The target was a LysR family transcriptional regulator from Burkholderiaceae, possibly a single domain of the protein. The site considered was a largely helical surface, rich in charged residues and bordered by short strands and loops.

Target sequence: MPPIDWSHLRYILAVARGGGYAGAGRRLNVDPTVVRRRIRAIESALCFKLFQRALDGRLHPTKACEEVISRAEIVEAQISCLSATVKGLDAQ

Starting nanobody (VHH) sequence: EVQLVESGGGLVQTGDSLRLSCAASGSISNAYSMAWFRQAPGKQRELVARVRRYGATYYADFAKVRFTISRDTAKQTVYLQMSSLRPEDTAVYYCAVFGPSSDYWGQGTQVTVSS

Here is the predicted structure of the unmutated complex.
Amino acid sequence: MPPIDWSHLRYILAVARGGGYAGAGRRLNVDPTVVRRRIRAIESALCFKLFQRALDGRLHPTKACEEVISRAEIVEAQISCLSATVKGLDAQ
Amino acid sequence: EVQLVESGGGLVQTGDSLRLSCAASGSISNAYSMAWFRQAPGKQRELVARVRRYGATYYADFAKVRFTISRDTAKQTVYLQMSSLRPEDTAVYYCAVFGPSSDYWGQGTQVTVSS
Repeated sequence: MPPIDWSHLRYILAVARGGGYAGAGRRLNVDPTVVRRRIRAIESALCFKLFQRALDGRLHPTKACEEVISRAEIVEAQISCLSATVKGLDAQ
Repeated sequence: EVQLVESGGGLVQTGDSLRLSCAASGSISNAYSMAWFRQAPGKQRELVARVRRYGATYYADFAKVRFTISRDTAKQTVYLQMSSLRPEDTAVYYCAVFGPSSDYWGQGTQVTVSS
């Protein structure tokens, strides 16, 4: 399996938080069809589904995706912290 | 736009309990999840606890036994109940709301645990 990188995690988080490709597109400022293609490519590479359509019409993370999301949120927090640290170094 | 304001921080003794509150200026009922993070000086920001829209929770290992996250959607508020506090829990605690269109962060509340 090729390693998952931060760009993959950004798309996964956006779909989960936005409840679908359109919501993710708004969060990422990207066309929803691009989001769908990216998610389908990730699912194909991983050989499992990340999202499934629920009865309310929204995309919901699968159980496997929930584990990915929990860890992705930790990575996201670290990246935010790194950006603030870099800005603090520039001010020195 | 939603603004988040944390409160309930302060100086407490080892072993004490403290409840943090995060009040939102707008509806959080459609948010994907809400979370508490913390950051001690010179350390990385770390997830403490997260609650999903429909109630599922996640806790970092250090928080599993001692902390409880909850939400009151009628009051647009997220809580973190902390017990058995230790000096290593000293940090700024941040509330986050991960909404369908945007993420929102509070400015943080200081928690200081003295020995």

Residues were numbered sequentially along each chain, not by an antibody scheme. All structures and binding effects described here were predicted, and none was measured. Each trial modified the incumbent, the best design up to that point.

## Trial 1: S102→R

S102→R altered CDR3 of the starting nanobody, which had no reliable placement on the target and thus no assignable contacts. Engineered into this design, the substitution was predicted to leave binding about the same. The placement remained uncertain, and serine was retained.

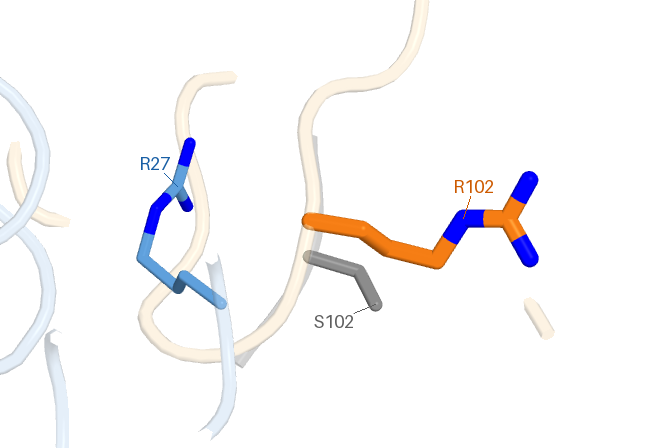
S102→R is shown with target R27, with the old side chain in gray, the new one in orange and target residues in blue. Only one of the repeated predictions is pictured each time, with dashes for its possible hydrogen bonds; the text goes by what most predictions agree on, which may be fewer bonds.

## Trial 2: F98→L + P100→L

F98→L + P100→L replaced two CDR3 ring side chains, neither with known partners. The modeled comparison suggested looser binding. No dependable complex emerged to explain the decline, and both substitutions were discarded.

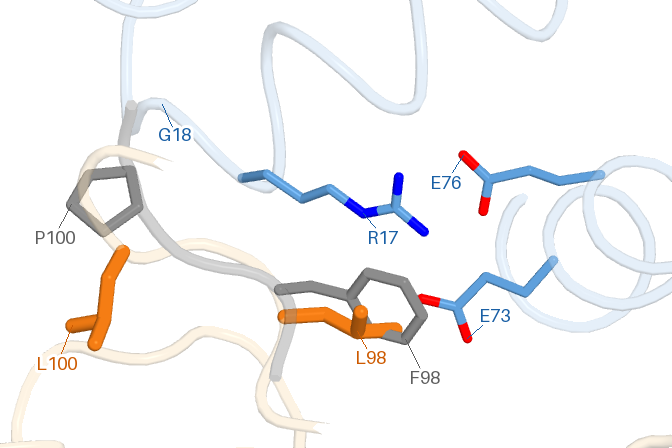
F98→L + P100→L is shown with target R17, G18, E73 and E76.

## Trial 3: Y32→L

Y32→L exchanged a CDR1 aromatic, also without defined contacts, for a branched aliphatic residue. It was likely a setback. The binding mode was still unresolved, leaving the cause unclear, and tyrosine stayed.

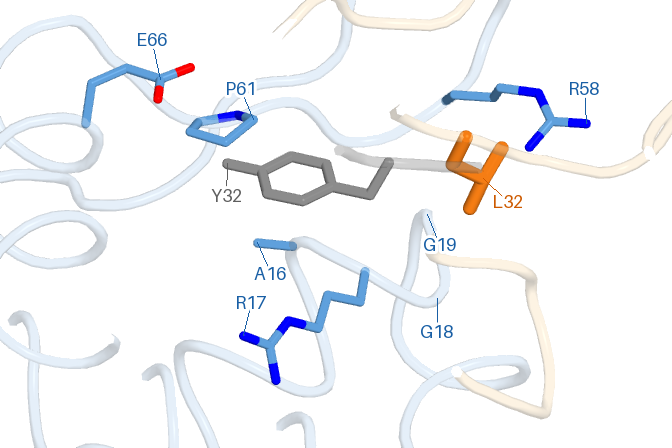
Y32→L is shown with target R17, G19, R58 and their neighbors.

## Trial 4: R50→K + G99→Y

R50→K + G99→Y shortened a basic CDR2 residue and added a ring to CDR3, at positions with no established contacts. Together they were predicted to weaken binding. The variant could not be placed reliably, neither substitution could be blamed alone, and both were dropped.

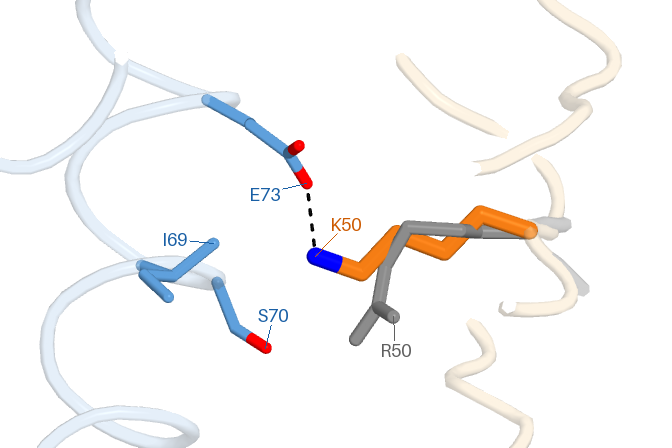
R50→K is shown with target I69, S70 and E73.

## Trial 5: Y32→M + Y54→F

Y32→M + Y54→F changed tyrosines in CDR1 and CDR2 whose partners were undefined. Modeling suggested tighter binding, and the variant became the incumbent. A credible complex now appeared, with binder M32 against target R17, G19, R58 and H60, and binder F54 against target D56 and H60. Flexible methionine may have fitted between the target side chains, and removing the hydroxyl at 54 may have eased packing, but the contributions were not separated.

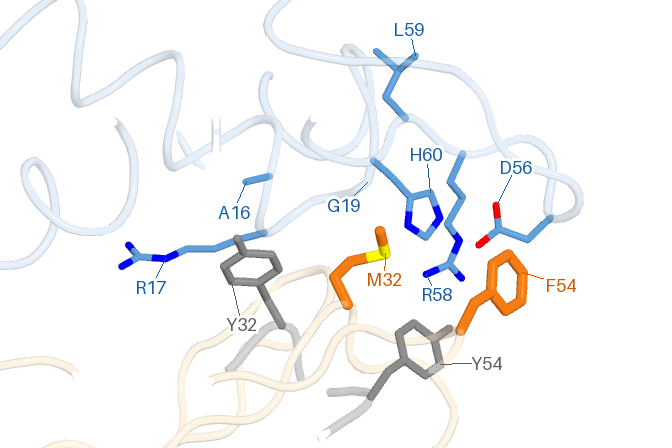
Y32→M + Y54→F is shown with target R17, G19, D56, R58 and H60.

## Trial 6: R52→W

R52→W replaced a CDR2 arginine that lay against target P61 and formed a salt bridge with target E66. The substitution was likely detrimental and was rejected. The complex became uncertain, plausibly because the bulky indole fitted poorly and could not replace the polar link to E66.

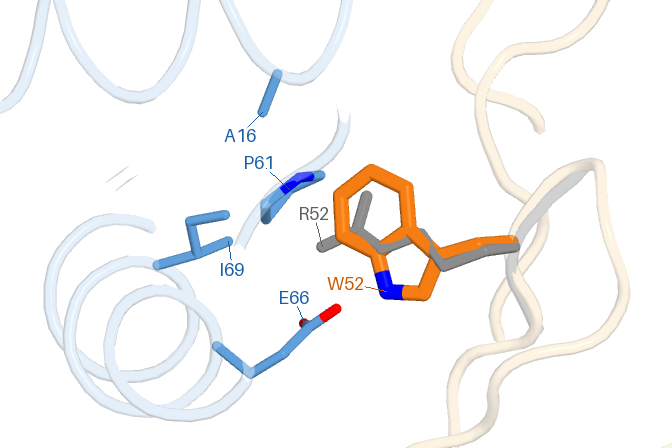
R52→W, overlaid on the incumbent's pose, is shown with target A16, P61, E66 and I69.

## Trial 7: S102→G

S102→G removed the side chain of a CDR3 residue whose backbone hydrogen-bonded to target R27. Introduced into the incumbent, it tightened predicted binding and was kept. G102 only grazed R27, but binder G99 gained a backbone-to-backbone hydrogen bond with target R17. Binder P100 also met target R58, and binder R53 met target H60. Glycine's conformational freedom may have let the loop settle more favorably.

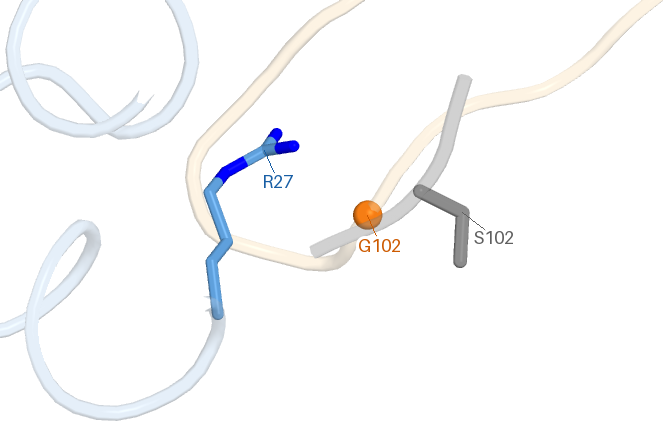
S102→G is shown with target R27.

## Trial 8: P100→N

P100→N replaced the CDR3 proline resting on target R58. The modeled complex suggested much looser binding, so proline stayed. Asparagine made only marginal contact with target R17, G18, G23, R26 and R58, and the bond between binder G99 and target R17 disappeared. Proline's rigid ring probably helped hold the loop in shape.

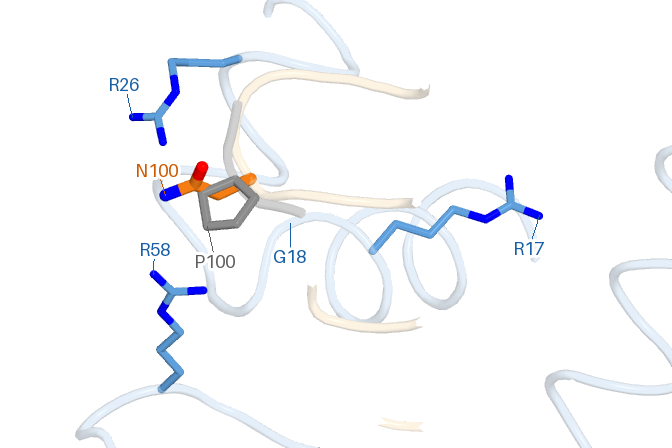
P100→N is shown with target R17, G18, R26 and R58.

## Trial 9: M32→W

M32→W enlarged the CDR1 residue nestled among target R17, G19, R58 and H60. It was likely a major setback and was discarded. No reliable placement survived, suggesting that a rigid indole could not fit where methionine did. Since the smaller leucine had also fared poorly, albeit in the starting design, shape probably mattered as well as size.

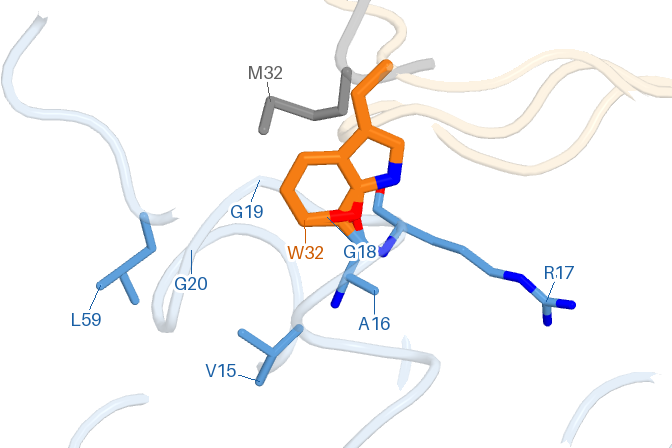
M32→W is shown with target residues V15 to G20 and L59.

## Trial 10: R52→W

R52→W was revisited in the G102 background, where the arginine still contacted target P61 and paired with target E66. This time it was predicted to weaken binding sharply, and it was again rejected. The complex once more became uncertain, consistent with a poor fit for a large aromatic beside the glutamate.

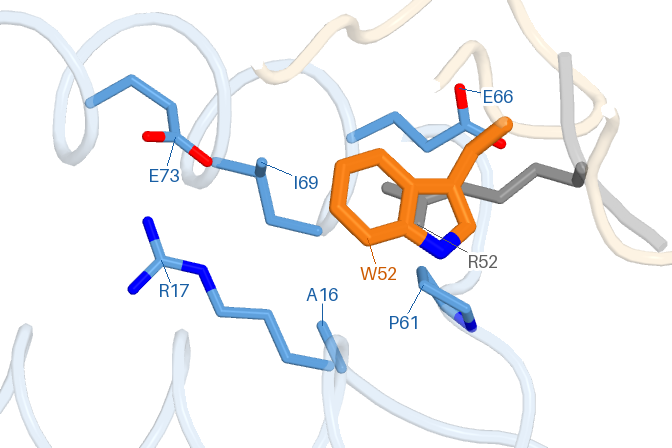
R52→W is shown with target P61, E66, I69 and their neighbors.

## Trial 11: F98→Y

F98→Y added a hydroxyl to the CDR3 ring lying against target R17. Modeling indicated far weaker binding, and phenylalanine was retained. Tyrosine still touched R17, while binder R52 gained packing with target E66 and binder F54 lost contact with target A54. These modest shifts did not explain so large a decline.

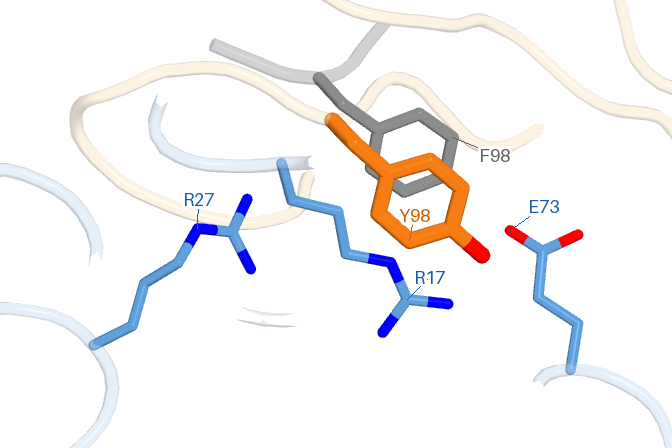
F98→Y is shown with target R17, R27 and E73.

## Trial 12: F54→Y + F98→I

F54→Y + F98→I altered the CDR2 ring touching target A54, D56 and H60 and the CDR3 ring touching target R17. The pair was likely a severe setback and was dropped. The variant had no trustworthy placement. The restored hydroxyl, the loss of a flat surface against the arginine, or both could have been responsible.

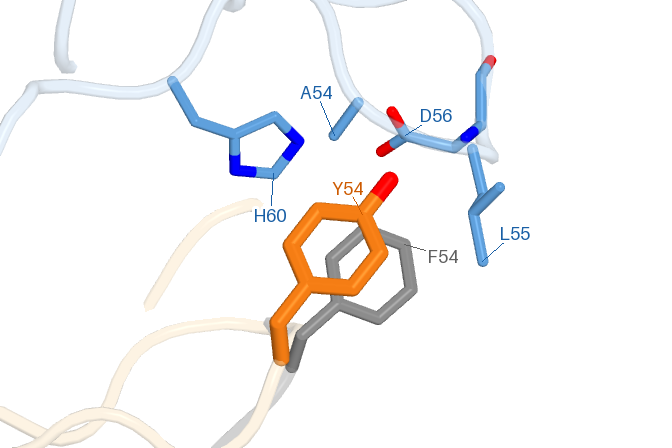
F54→Y, overlaid on the incumbent's pose, is shown with target A54, L55, D56 and H60.

## Trial 13: F54→V + G99→Y

F54→V + G99→Y shrank the CDR2 residue on target A54, D56 and H60 and replaced the CDR3 glycine whose backbone bonded to target R17 and R27. Built into the incumbent, the pair strengthened predicted binding and was carried forward.

Valine kept the same partners, suggesting that a ring was unnecessary there, and Y99 kept the backbone bond to R27 but not that to R17. Binder D103 gained a salt bridge with target R17, and binder Y58 reached target E67. Binder P100 shifted from target R58 to G18, while binder R53 left target H60. The gain may have reflected this broader resettling and could not be credited to either substitution alone.

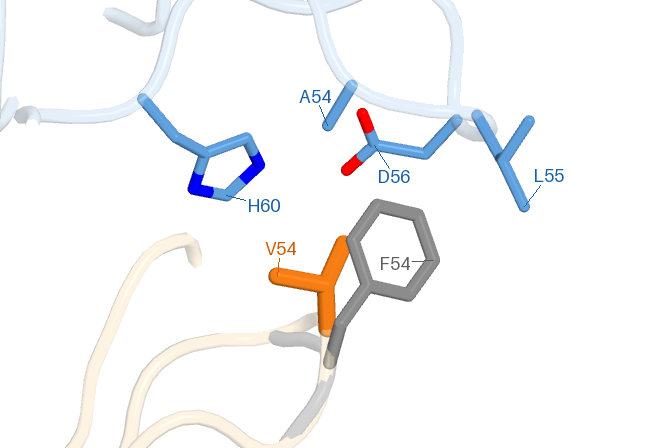
F54→V is shown with target A54, L55, D56 and H60.

## Trial 14: R52→Q

R52→Q put a neutral amide in place of the CDR2 arginine that touched target P61 and formed a salt bridge with target E66. The modeled complex suggested tighter binding, and the variant became the incumbent.

Glutamine stayed against P61 and hydrogen-bonded to target H60 and E66. Binder L47 gained contact with target S70, and the backbone of binder T57 bonded to target K63. Packing of binder R53 on target D56 and of binder Y58 on target S70 was lost. Able both to donate and to accept hydrogen bonds, the amide apparently suited this spot better than a positive charge did.

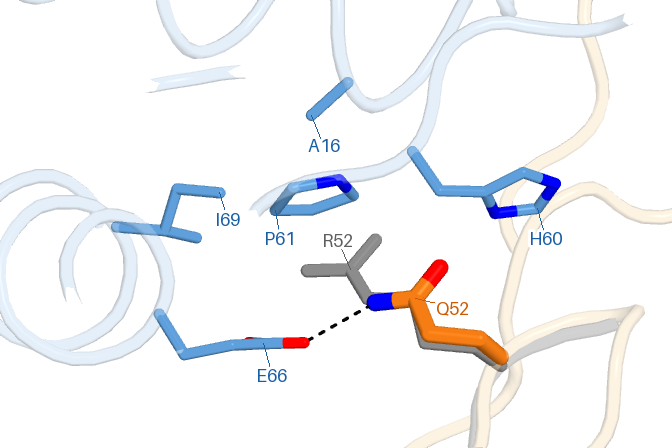
R52→Q is shown with target H60, P61, E66 and their neighbors.

## Trial 15: V54→Y + Y58→D

V54→Y + Y58→D changed two CDR2 residues: the valine on target A54, D56 and H60, and the tyrosine that lay along target E66 and E67 and hydrogen-bonded to the latter. The combination was likely a large step backward and was rejected. The binding mode became unresolved. Aspartate may have been repelled by the glutamates, although tyrosine at 54 could also have contributed.

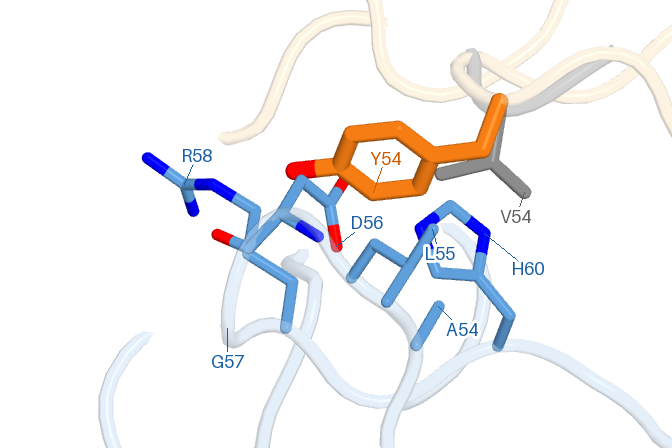
V54→Y, overlaid on the incumbent's pose, is shown with target residues A54 to R58 and H60.

## Trial 16: R53→K + T57→S

R53→K + T57→S made conservative changes in CDR2. The arginine formed a salt bridge with target D56 while close to the like-charged target R58, and the threonine's backbone bonded to target K63. Together the substitutions were predicted to loosen binding greatly, and neither was kept.

Lysine preserved the salt bridge and lay against target D56 and H60, but serine made no stable contact. Binder R50 lost its salt bridge to target E66, binder Q52 left target P61, and binder V54 left target D56. New contacts from binder Q44 to target C81, and from binder R50 and Y58 to target S70, evidently did not compensate. CDR2 may have slipped, though which substitution drove this was unknown.

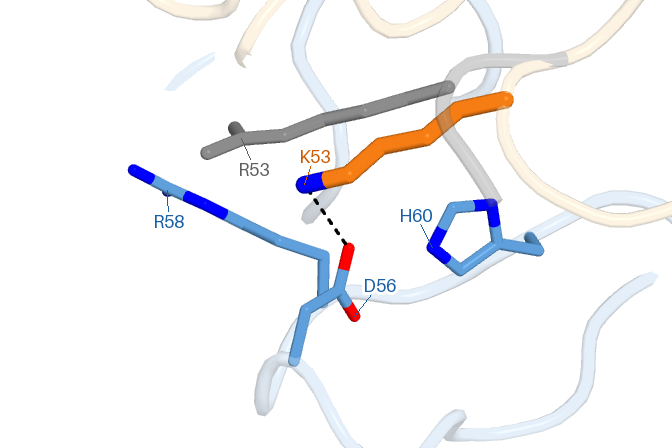
R53→K is shown with target D56, R58 and H60.

## Resulting design and target preferences

The best design came from trial 14 and carried Y32→M + R52→Q + Y54→V + G99→Y + S102→G. It had a confidently modeled interface and was predicted to bind far better than the starting nanobody.

Final sequence: EVQLVESGGGLVQTGDSLRLSCAASGSISNAMSMAWFRQAPGKQRELVARVQRVGATYYADFAKVRFTISRDTAKQTVYLQMSSLRPEDTAVYYCAVFYPSGDYWGQGTQVTVSS

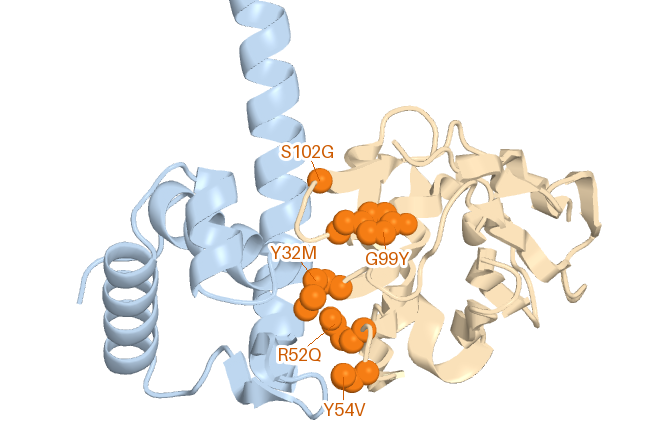
The whole final complex is shown with the target in pale blue, the binder in pale orange and side chains differing from the start as orange spheres.

The predictions favored flexible methionine at binder position 32, among target R17, G19, R58 and H60. In CDR2 they favored an amide at 52, bridging target H60 and E66, and a hydrophobic residue such as valine at 54. The retained binder residues R50, R53, T57 and Y58 complemented target E66 and E73, D56, K63 and E67, respectively, while framework F37 and L47 rested on target E73 and S70. In CDR3, the preferred design combined phenylalanine at 98, tyrosine at 99, rigid proline at 100 and flexible glycine at 102, with D103 pairing with target R17 and R27.

The predictions argued against tryptophan at binder positions 32 and 52, leucine at 32, tyrosine at 98 and asparagine at 100. Tyrosine at 54, aspartate at 58, aliphatic residues at 98 and conservative exchanges at 50, 53 and 57 were also disfavored, though only in paired substitutions.